# A nanobody against a plasmid stabilization protein

An arginine reaches out from a helix on our target, a plasmid stabilization protein from an Actinomycetota bacterium. Beside it lie small and hydrophobic side chains, bordered by loops and more basic residues. None of these binders has been made or tested; all structures and binding effects are predictions.

Target sequence: MIYKVVFKGTTLKQLNRLPKADKARINAAIELLKTNPVPPAAKKLRDRPGYRIRVGNYRIIYHFEKSEIQILILKISHRKNVYQIN

Starting nanobody: DVQLVESGGGLVQPGGSLRLSCAYSGSIDRLLIADWYRQAPGKERELVAGIVISITGGADSTNYADSVKGRFTISRDSAKNTVYLQMNSLKPEDTAVYYCNAFLAARGRFYDYWGQGTQVTVSS

Co-folded model of the target and the binder:
Amino acid sequence: MIYKVVFKGTTLKQLNRLPKADKARINAAIELLKTNPVPPAAKKLRDRPGYRIRVGNYRIIYHFEKSEIQILILKISHRKNVYQIN
Amino acid sequence: DVQLVESGGGLVQPGGSLRLSCAYSGSIDRLLIADWYRQAPGKERELVAGIVISITGGADSTNYADSVKGRFTISRDSAKNTVYLQMNSLKPEDTAVYYCNAFLAARGRFYDYWGQGTQVTVSS
């Protein structure tokens, strides 16, 4: 089963404006979600429906609908502690 | 943990060929992207070639710096956990330390790992 990815709001514009290397990493992580919407790297959000994954200095908030076979990219944001990534 | 080891560098005449290898090992869930970078003395590190690994059964996607298109080919052998850079028609301008970089899923997270580099010297 391969999910269709839908970018909500300004998230596609945000992604396309990122440095090339960062965009590539985020796209690769999203491609993984299409075959497994809850990979080991995903964490369920505590206070609302949805999940997050961290890719380098970025955090991606998403939701998926099994009945519609869709992944909704809801937010792409920077992490505050960018210099501490290993 | 994860380790990347480059090999295949050396001294070669202009017009010659070399094949670089990047062997990756350790607790890896999935390799997602492999890149080759290079850095010549006094210059910034630059992307040379990259491969985005298909996870849906389709073809991998490759990309190259303009300066190496048609001369360099990136490839992989998943059975050997190795990424290759075939370098043909080498020029003195290709002299640099070559680094492999892997973007991968491991231990519930996404990581970038770097090798230590391998020297390529093109000299007459």

Numbering runs sequentially along each chain, not by an antibody scheme. Substitutions are always in the binder, and target residues are identified as such. Each design is built on and compared with the best so far, called the working design.

## The face around the target's Arg25 and Val55

Problem: How should phenylalanine 103 to tyrosine rank against the working design in predicted binding?

Solution: Far below it. Phe103, in CDR3, packs against the target's Arg25, Ala28 and Val55, while the variant has no reliable pose. This largely nonpolar spot probably cannot accommodate the added hydroxyl.

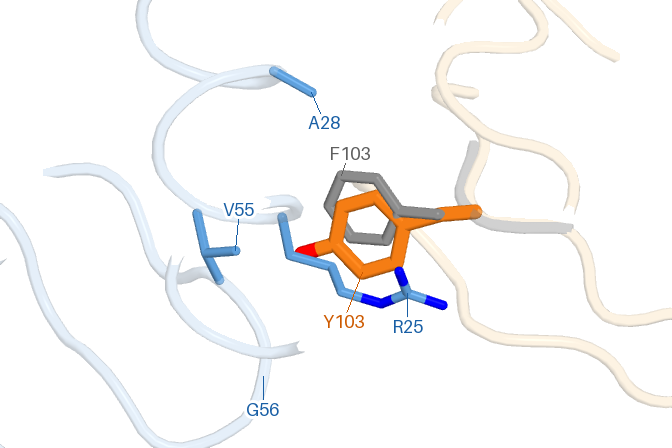
Phenylalanine 103 to tyrosine, overlaid on the earlier pose near target Arg25, Ala28 and Val55, with the old side chain gray, the new orange and target residues blue. Throughout, dashed lines are the polar contacts of just the one model drawn; the text goes by what most predictions agree on, which may be fewer bonds.

Problem: Are phenylalanine 103 to leucine and phenylalanine 110 to aspartate likely to make the binder stickier?

Solution: No, likely much less sticky. Phe110, also in CDR3, covers the target's Ala29, Leu32, Ala41, Ile53 and Val55. With both rings gone, no convincing pose emerges. Burying a charge is costly, but either substitution could be responsible.

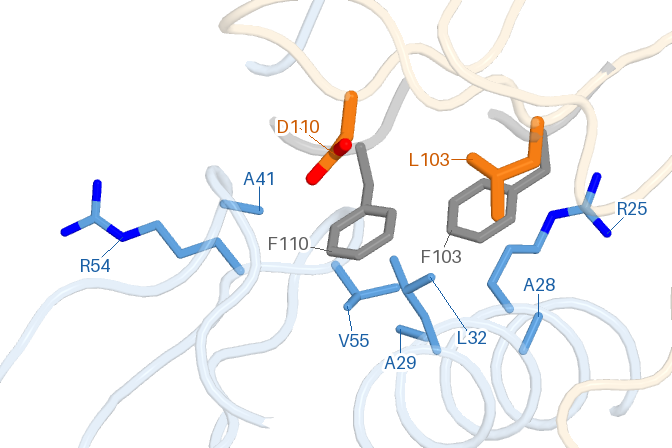
Leucine 103 and aspartate 110, overlaid on the earlier pose near target Arg25, Leu32 and Val55.

Problem: If we change asparagine 101 to tyrosine, do we lose predicted affinity?

Solution: Yes, it is expected to fall. Asn101, in CDR3, hydrogen-bonds to the target's Arg25. The variant cannot be placed confidently, and the ring may be a poor fit there.

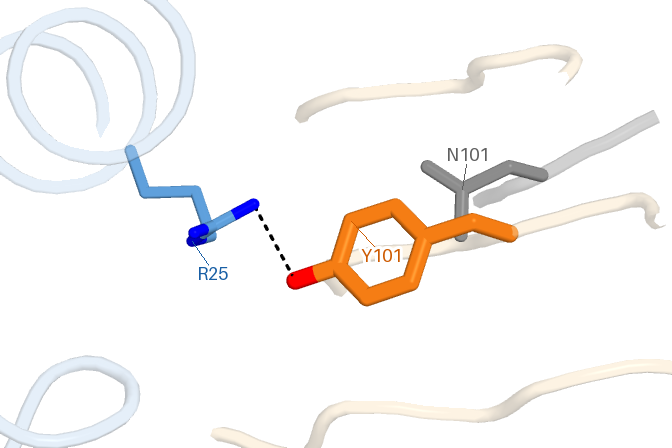
Asparagine 101 to tyrosine beside target Arg25.

Problem: With leucine 32 to tryptophan and aspartate 112 to glycine, is the binder predicted to hold more tightly?

Solution: No; modelled binding is far weaker, with no dependable pose. The binder's Leu32, in CDR1, only grazes the target's Ala28, while Asp112, in CDR3, forms a salt bridge with the target's Arg25. Added bulk and lost charge are both plausible causes.

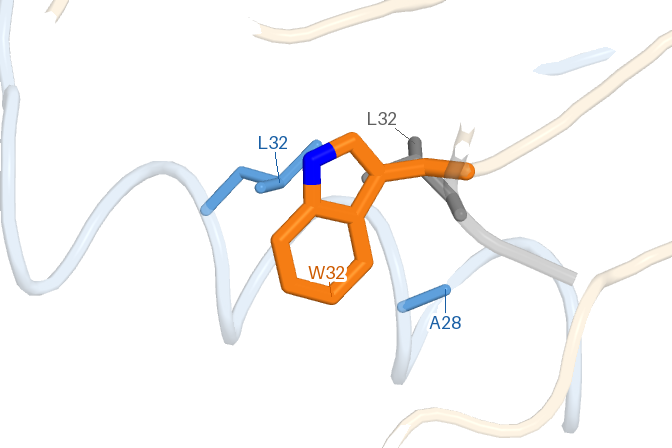
Leucine 32 to tryptophan near target Ala28 and Leu32.

## The edge at the target's Glu31 and Leu32

Problem: Should we prioritize arginine 30 to serine with isoleucine 55 to alanine?

Solution: Yes; predicted binding rises, and this becomes the working design. In CDR1, Arg30 packs on the target's Leu32, which serine only brushes. In CDR2, Ile55 packs on the target's Glu31 and Leu32, and alanine keeps just Glu31. Reduced contact does not explain the gain, though shedding positive charge may suit a basic target.

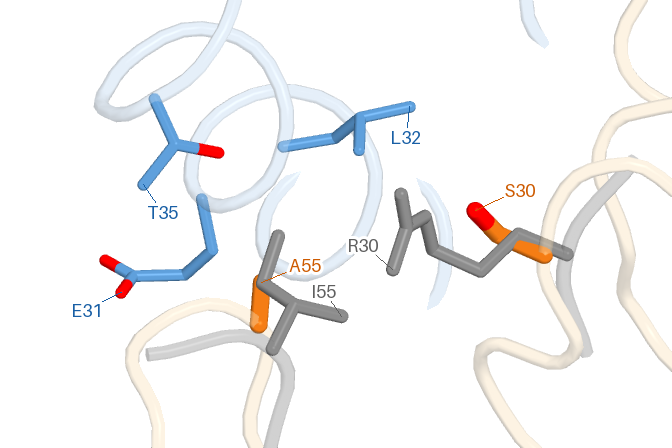
Arginine 30 to serine and isoleucine 55 to alanine near target Glu31, Leu32 and Thr35.

## The loop at the target's Pro40 and Ala41

Problem: Would glycine 108 to arginine be expected to bind more weakly or more strongly?

Solution: Much more weakly, most likely. Gly108, in CDR3, lightly touches the target's Pro40 and Ala41. Arginine leaves the pose uncertain, perhaps because a long, positive side chain is unwelcome near the target's Lys43 and Arg54.

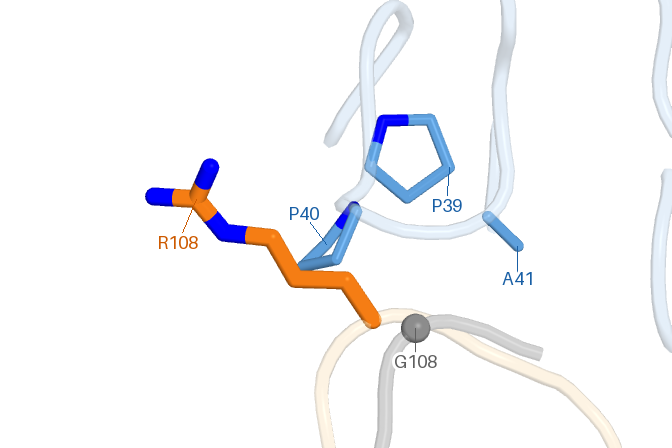
Glycine 108 to arginine, overlaid on the earlier pose near target Pro39, Pro40 and Ala41.

Problem: Where should glycine 108 to phenylalanine with phenylalanine 110 to serine rank in predicted binding?

Solution: Far below the working design, without a trustworthy pose. A ring arrives beside the target's Pro40, while the ring covering its Leu32 and Ile53 disappears. Serine could hardly fill that space, although the two effects cannot be separated.

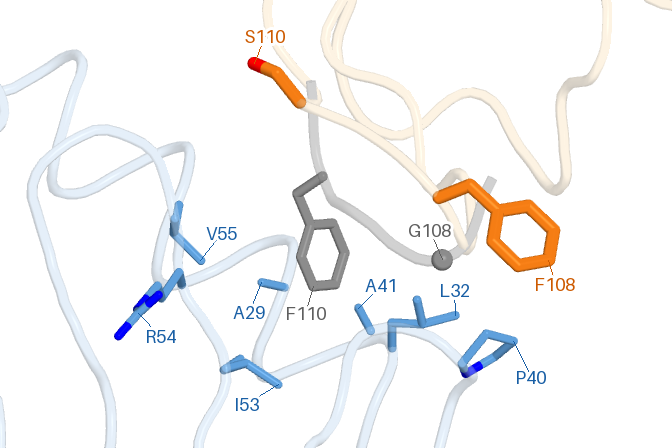
Phenylalanine 108 and serine 110, overlaid on the earlier pose near target Leu32, Pro40 and Ile53.

## The target's Arg25 and its helix

Problem: Is asparagine 101 to glutamine likely to make the binder stickier?

Solution: No, likely less sticky. The hydrogen bond to the target's Arg25 fades to a slight touch, although Phe110 gains packing on the target's Val55. An extra methylene probably carries the amide out of position.

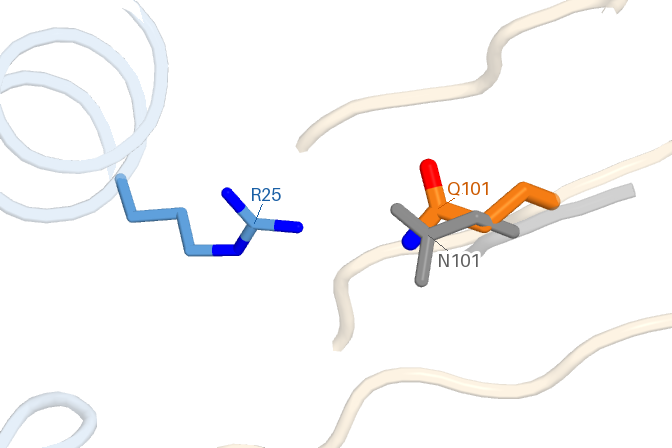
Asparagine 101 to glutamine beside target Arg25.

Problem: If we change aspartate 35 to glutamine and phenylalanine 103 to aspartate, do we lose predicted affinity?

Solution: Yes, a large drop is expected, and no firm pose is found. Asp35, in CDR1, loses the charge behind its salt bridge with the target's Arg25, and an acid replaces the ring lying on the target's Ala28 and Val55. Either could hurt.

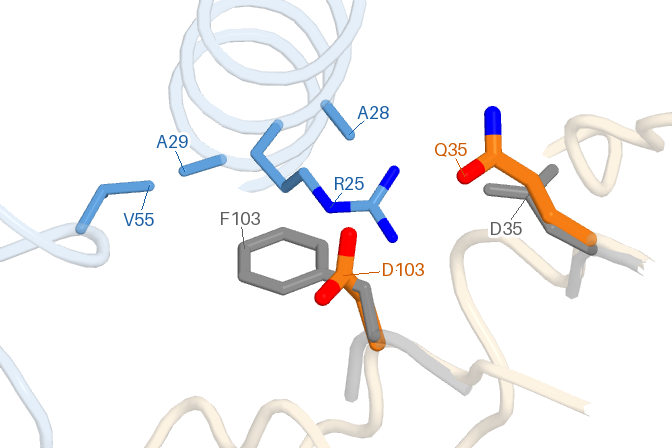
Glutamine 35 and aspartate 103, overlaid on the earlier pose near target Arg25, Ala28 and Val55.

Problem: Do asparagine 101 to leucine and aspartate 112 to glutamate tighten predicted binding?

Solution: No; modelled binding is far weaker and the pose unresolved. Both original residues engage the target's Arg25. Leucine's side chain cannot hydrogen-bond, and glutamate keeps the charge but shifts it, so both are suspects.

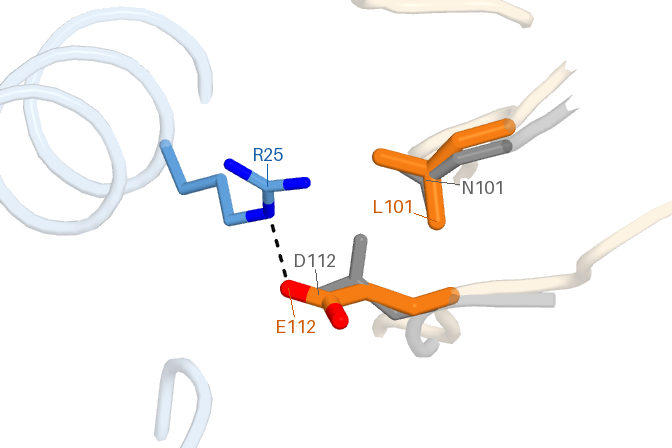
Asparagine 101 to leucine and aspartate 112 to glutamate beside target Arg25.

Problem: Should we prioritize serine 30 to aspartate with alanine 105 to aspartate?

Solution: No; predicted binding falls sharply. Ser30 and the CDR3 residue Ala105 both skim the target's Leu32, and the variant has no settled pose. Carboxylates may be poorly solvated beside that leucine.

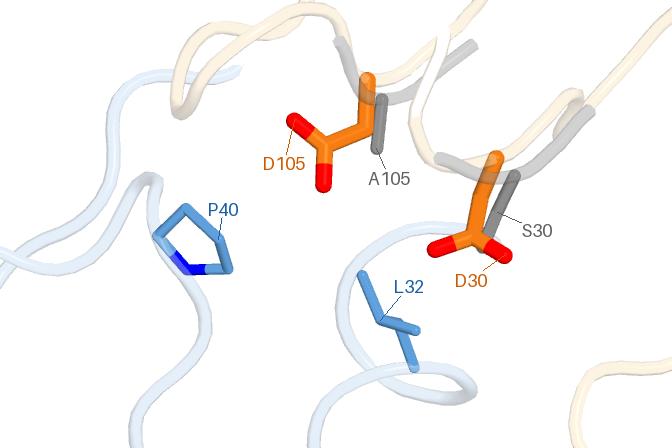
Serine 30 and alanine 105, each to aspartate, near target Leu32 and Pro40.

Problem: Would asparagine 101 to aspartate be expected to bind more weakly or more strongly?

Solution: More weakly, most likely. Yet the hydrogen bond to the target's Arg25 becomes a salt bridge, and new contacts appear with the target's Thr35, Pro40 and Arg54. These do not explain the loss. With Asp35 and Asp112 already there, another acid may concentrate too much charge.

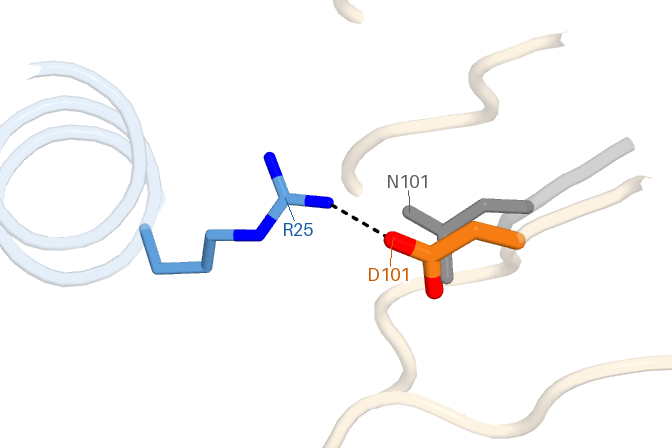
Asparagine 101 to aspartate beside target Arg25.

## The CDR3 loop and the rim of the site

Problem: How should glycine 108 to aspartate rank in predicted binding?

Solution: Above the working design, which it replaces. Light contact shifts from the target's Pro40 and Ala41 to its Ala41 and Arg54. Elsewhere, Asp29 packs on the target's Pro40, Arg109 packs on its Arg54, and Ala55 gains a backbone hydrogen bond to its Thr35. No new salt bridge appears, but a short acid plausibly suits this basic neighborhood better than arginine does.

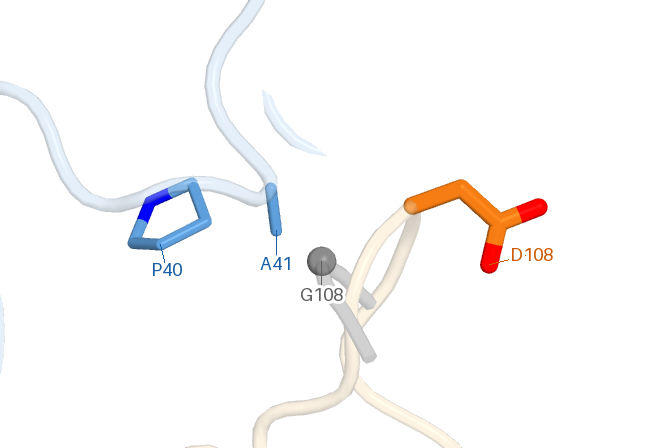
Glycine 108 to aspartate near target Pro40 and Ala41.

Problem: Is alanine 105 to isoleucine likely to make the binder stickier?

Solution: No, likely far less sticky. Alanine just reaches the target's Leu32, and isoleucine yields no credible pose despite being hydrophobic. There is probably room only for a small side chain.

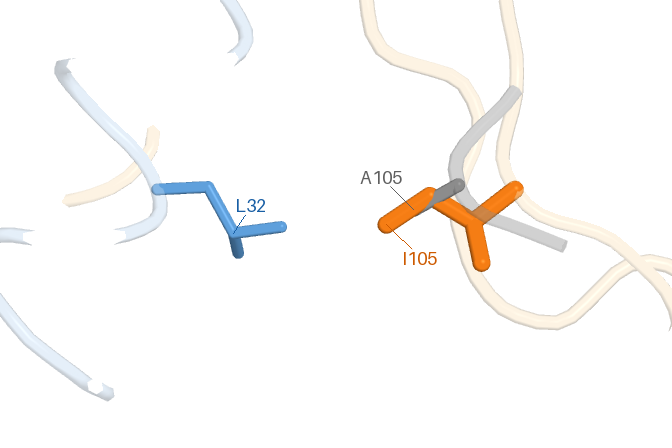
Alanine 105 to isoleucine beside target Leu32.

Problem: If we change aspartate 108 to glycine and arginine 109 to tyrosine, do we lose predicted affinity?

Solution: Yes, it is expected to fall. Arg109 packs on the target's Arg54 despite their like charges, whereas tyrosine only grazes the target's Ala41. The binder's Thr56 also loses its packing on the target's Thr35. Giving up Asp108 could account for the decline, so tyrosine's effect is unclear.

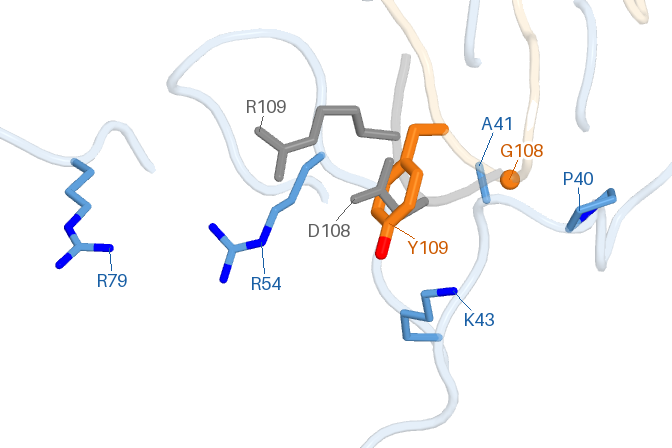
Aspartate 108 to glycine and arginine 109 to tyrosine near target Ala41, Lys43 and Arg54.

Problem: Do alanine 106 to serine and aspartate 108 to glycine tighten predicted binding?

Solution: No; modelled binding is weaker. Serine does not sustain alanine's faint contact with the target's Ala41, and the contacts that Asp29, Ala55 and Arg109 gained with Asp108 vanish. This again points toward the aspartate, leaving serine's share unknown.

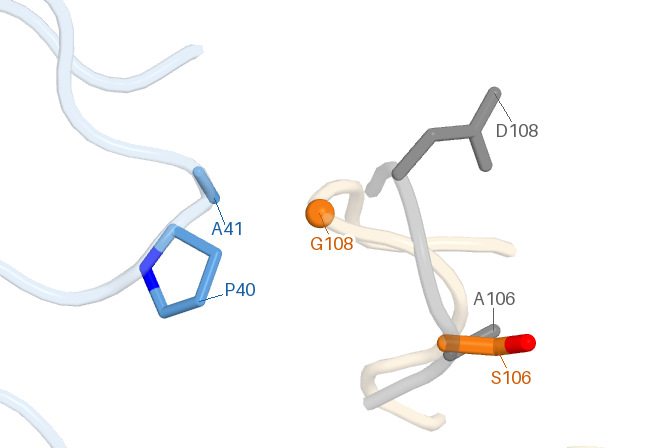
Alanine 106 to serine and aspartate 108 to glycine near target Pro40 and Ala41, with the earlier binder overlaid on the new pose.

Problem: Should we prioritize tyrosine 111 to aspartate?

Solution: Yes; predicted binding rises, and the substitution joins the working design. Tyrosine packs on the target's Gly56, which aspartate scarcely reaches. Contacts offer no explanation, but negative charge may help at a distance.

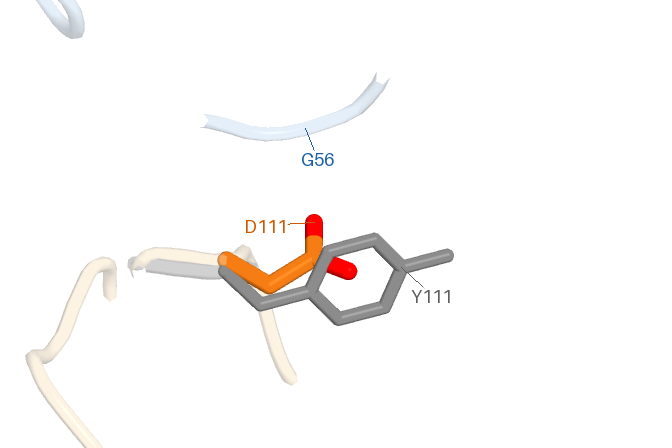
Tyrosine 111 to aspartate beside target Gly56.

Problem: Would aspartate 29 to leucine with aspartate 35 to glutamate be expected to bind more weakly or more strongly?

Solution: More strongly, most likely, and both are kept. In CDR1, Asp29's packing on the target's Pro40 gives way to leucine's light touch on its Pro39 and Pro40, while Glu35 preserves the salt bridge with its Arg25. Arg107 gains a backbone hydrogen bond with the target's Ala41, and Phe110 packs on its Pro39. The loops may seat better, but neither substitution can be credited alone.

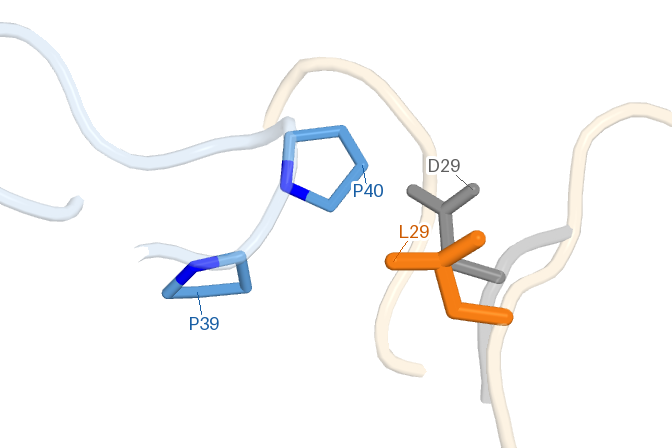
Aspartate 29 to leucine near target Pro39 and Pro40.

## The whole interface

The best design carries Leu29, Ser30, Glu35, Ala55, Asp108 and Asp111. Its modelled interface is confident, and its predicted binding is far better than at the start.

Final nanobody: DVQLVESGGGLVQPGGSLRLSCAYSGSILSLLIAEWYRQAPGKERELVAGIVISATGGADSTNYADSVKGRFTISRDSAKNTVYLQMNSLKPEDTAVYYCNAFLAARDRFDDYWGQGTQVTVSS

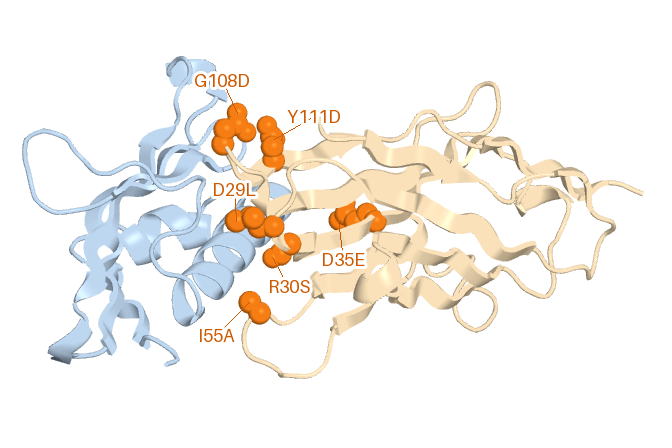
The final complex, with the target pale blue, the binder pale orange and side chains that differ from the start as orange spheres.

The predictions favor surrounding the target's Arg25 with acids at binder positions 35 and 112 and a neutral asparagine at 101, which outranks every replacement tried. They favor phenylalanine at 103, against the target's Ala28 and Val55, and at 110, across its Leu32, Ala41 and Ile53, though the evidence for 110 and the acid pair comes only from combined substitutions.

Around that core, the models prefer alanine at 105, aspartate at 108 and 111, and, as a pair, small residues at 30 and 55. They discourage a hydroxyl on the ring at 103, bulk at 105, arginine at 108, and acids placed at 101 or against the hydrophobic patch.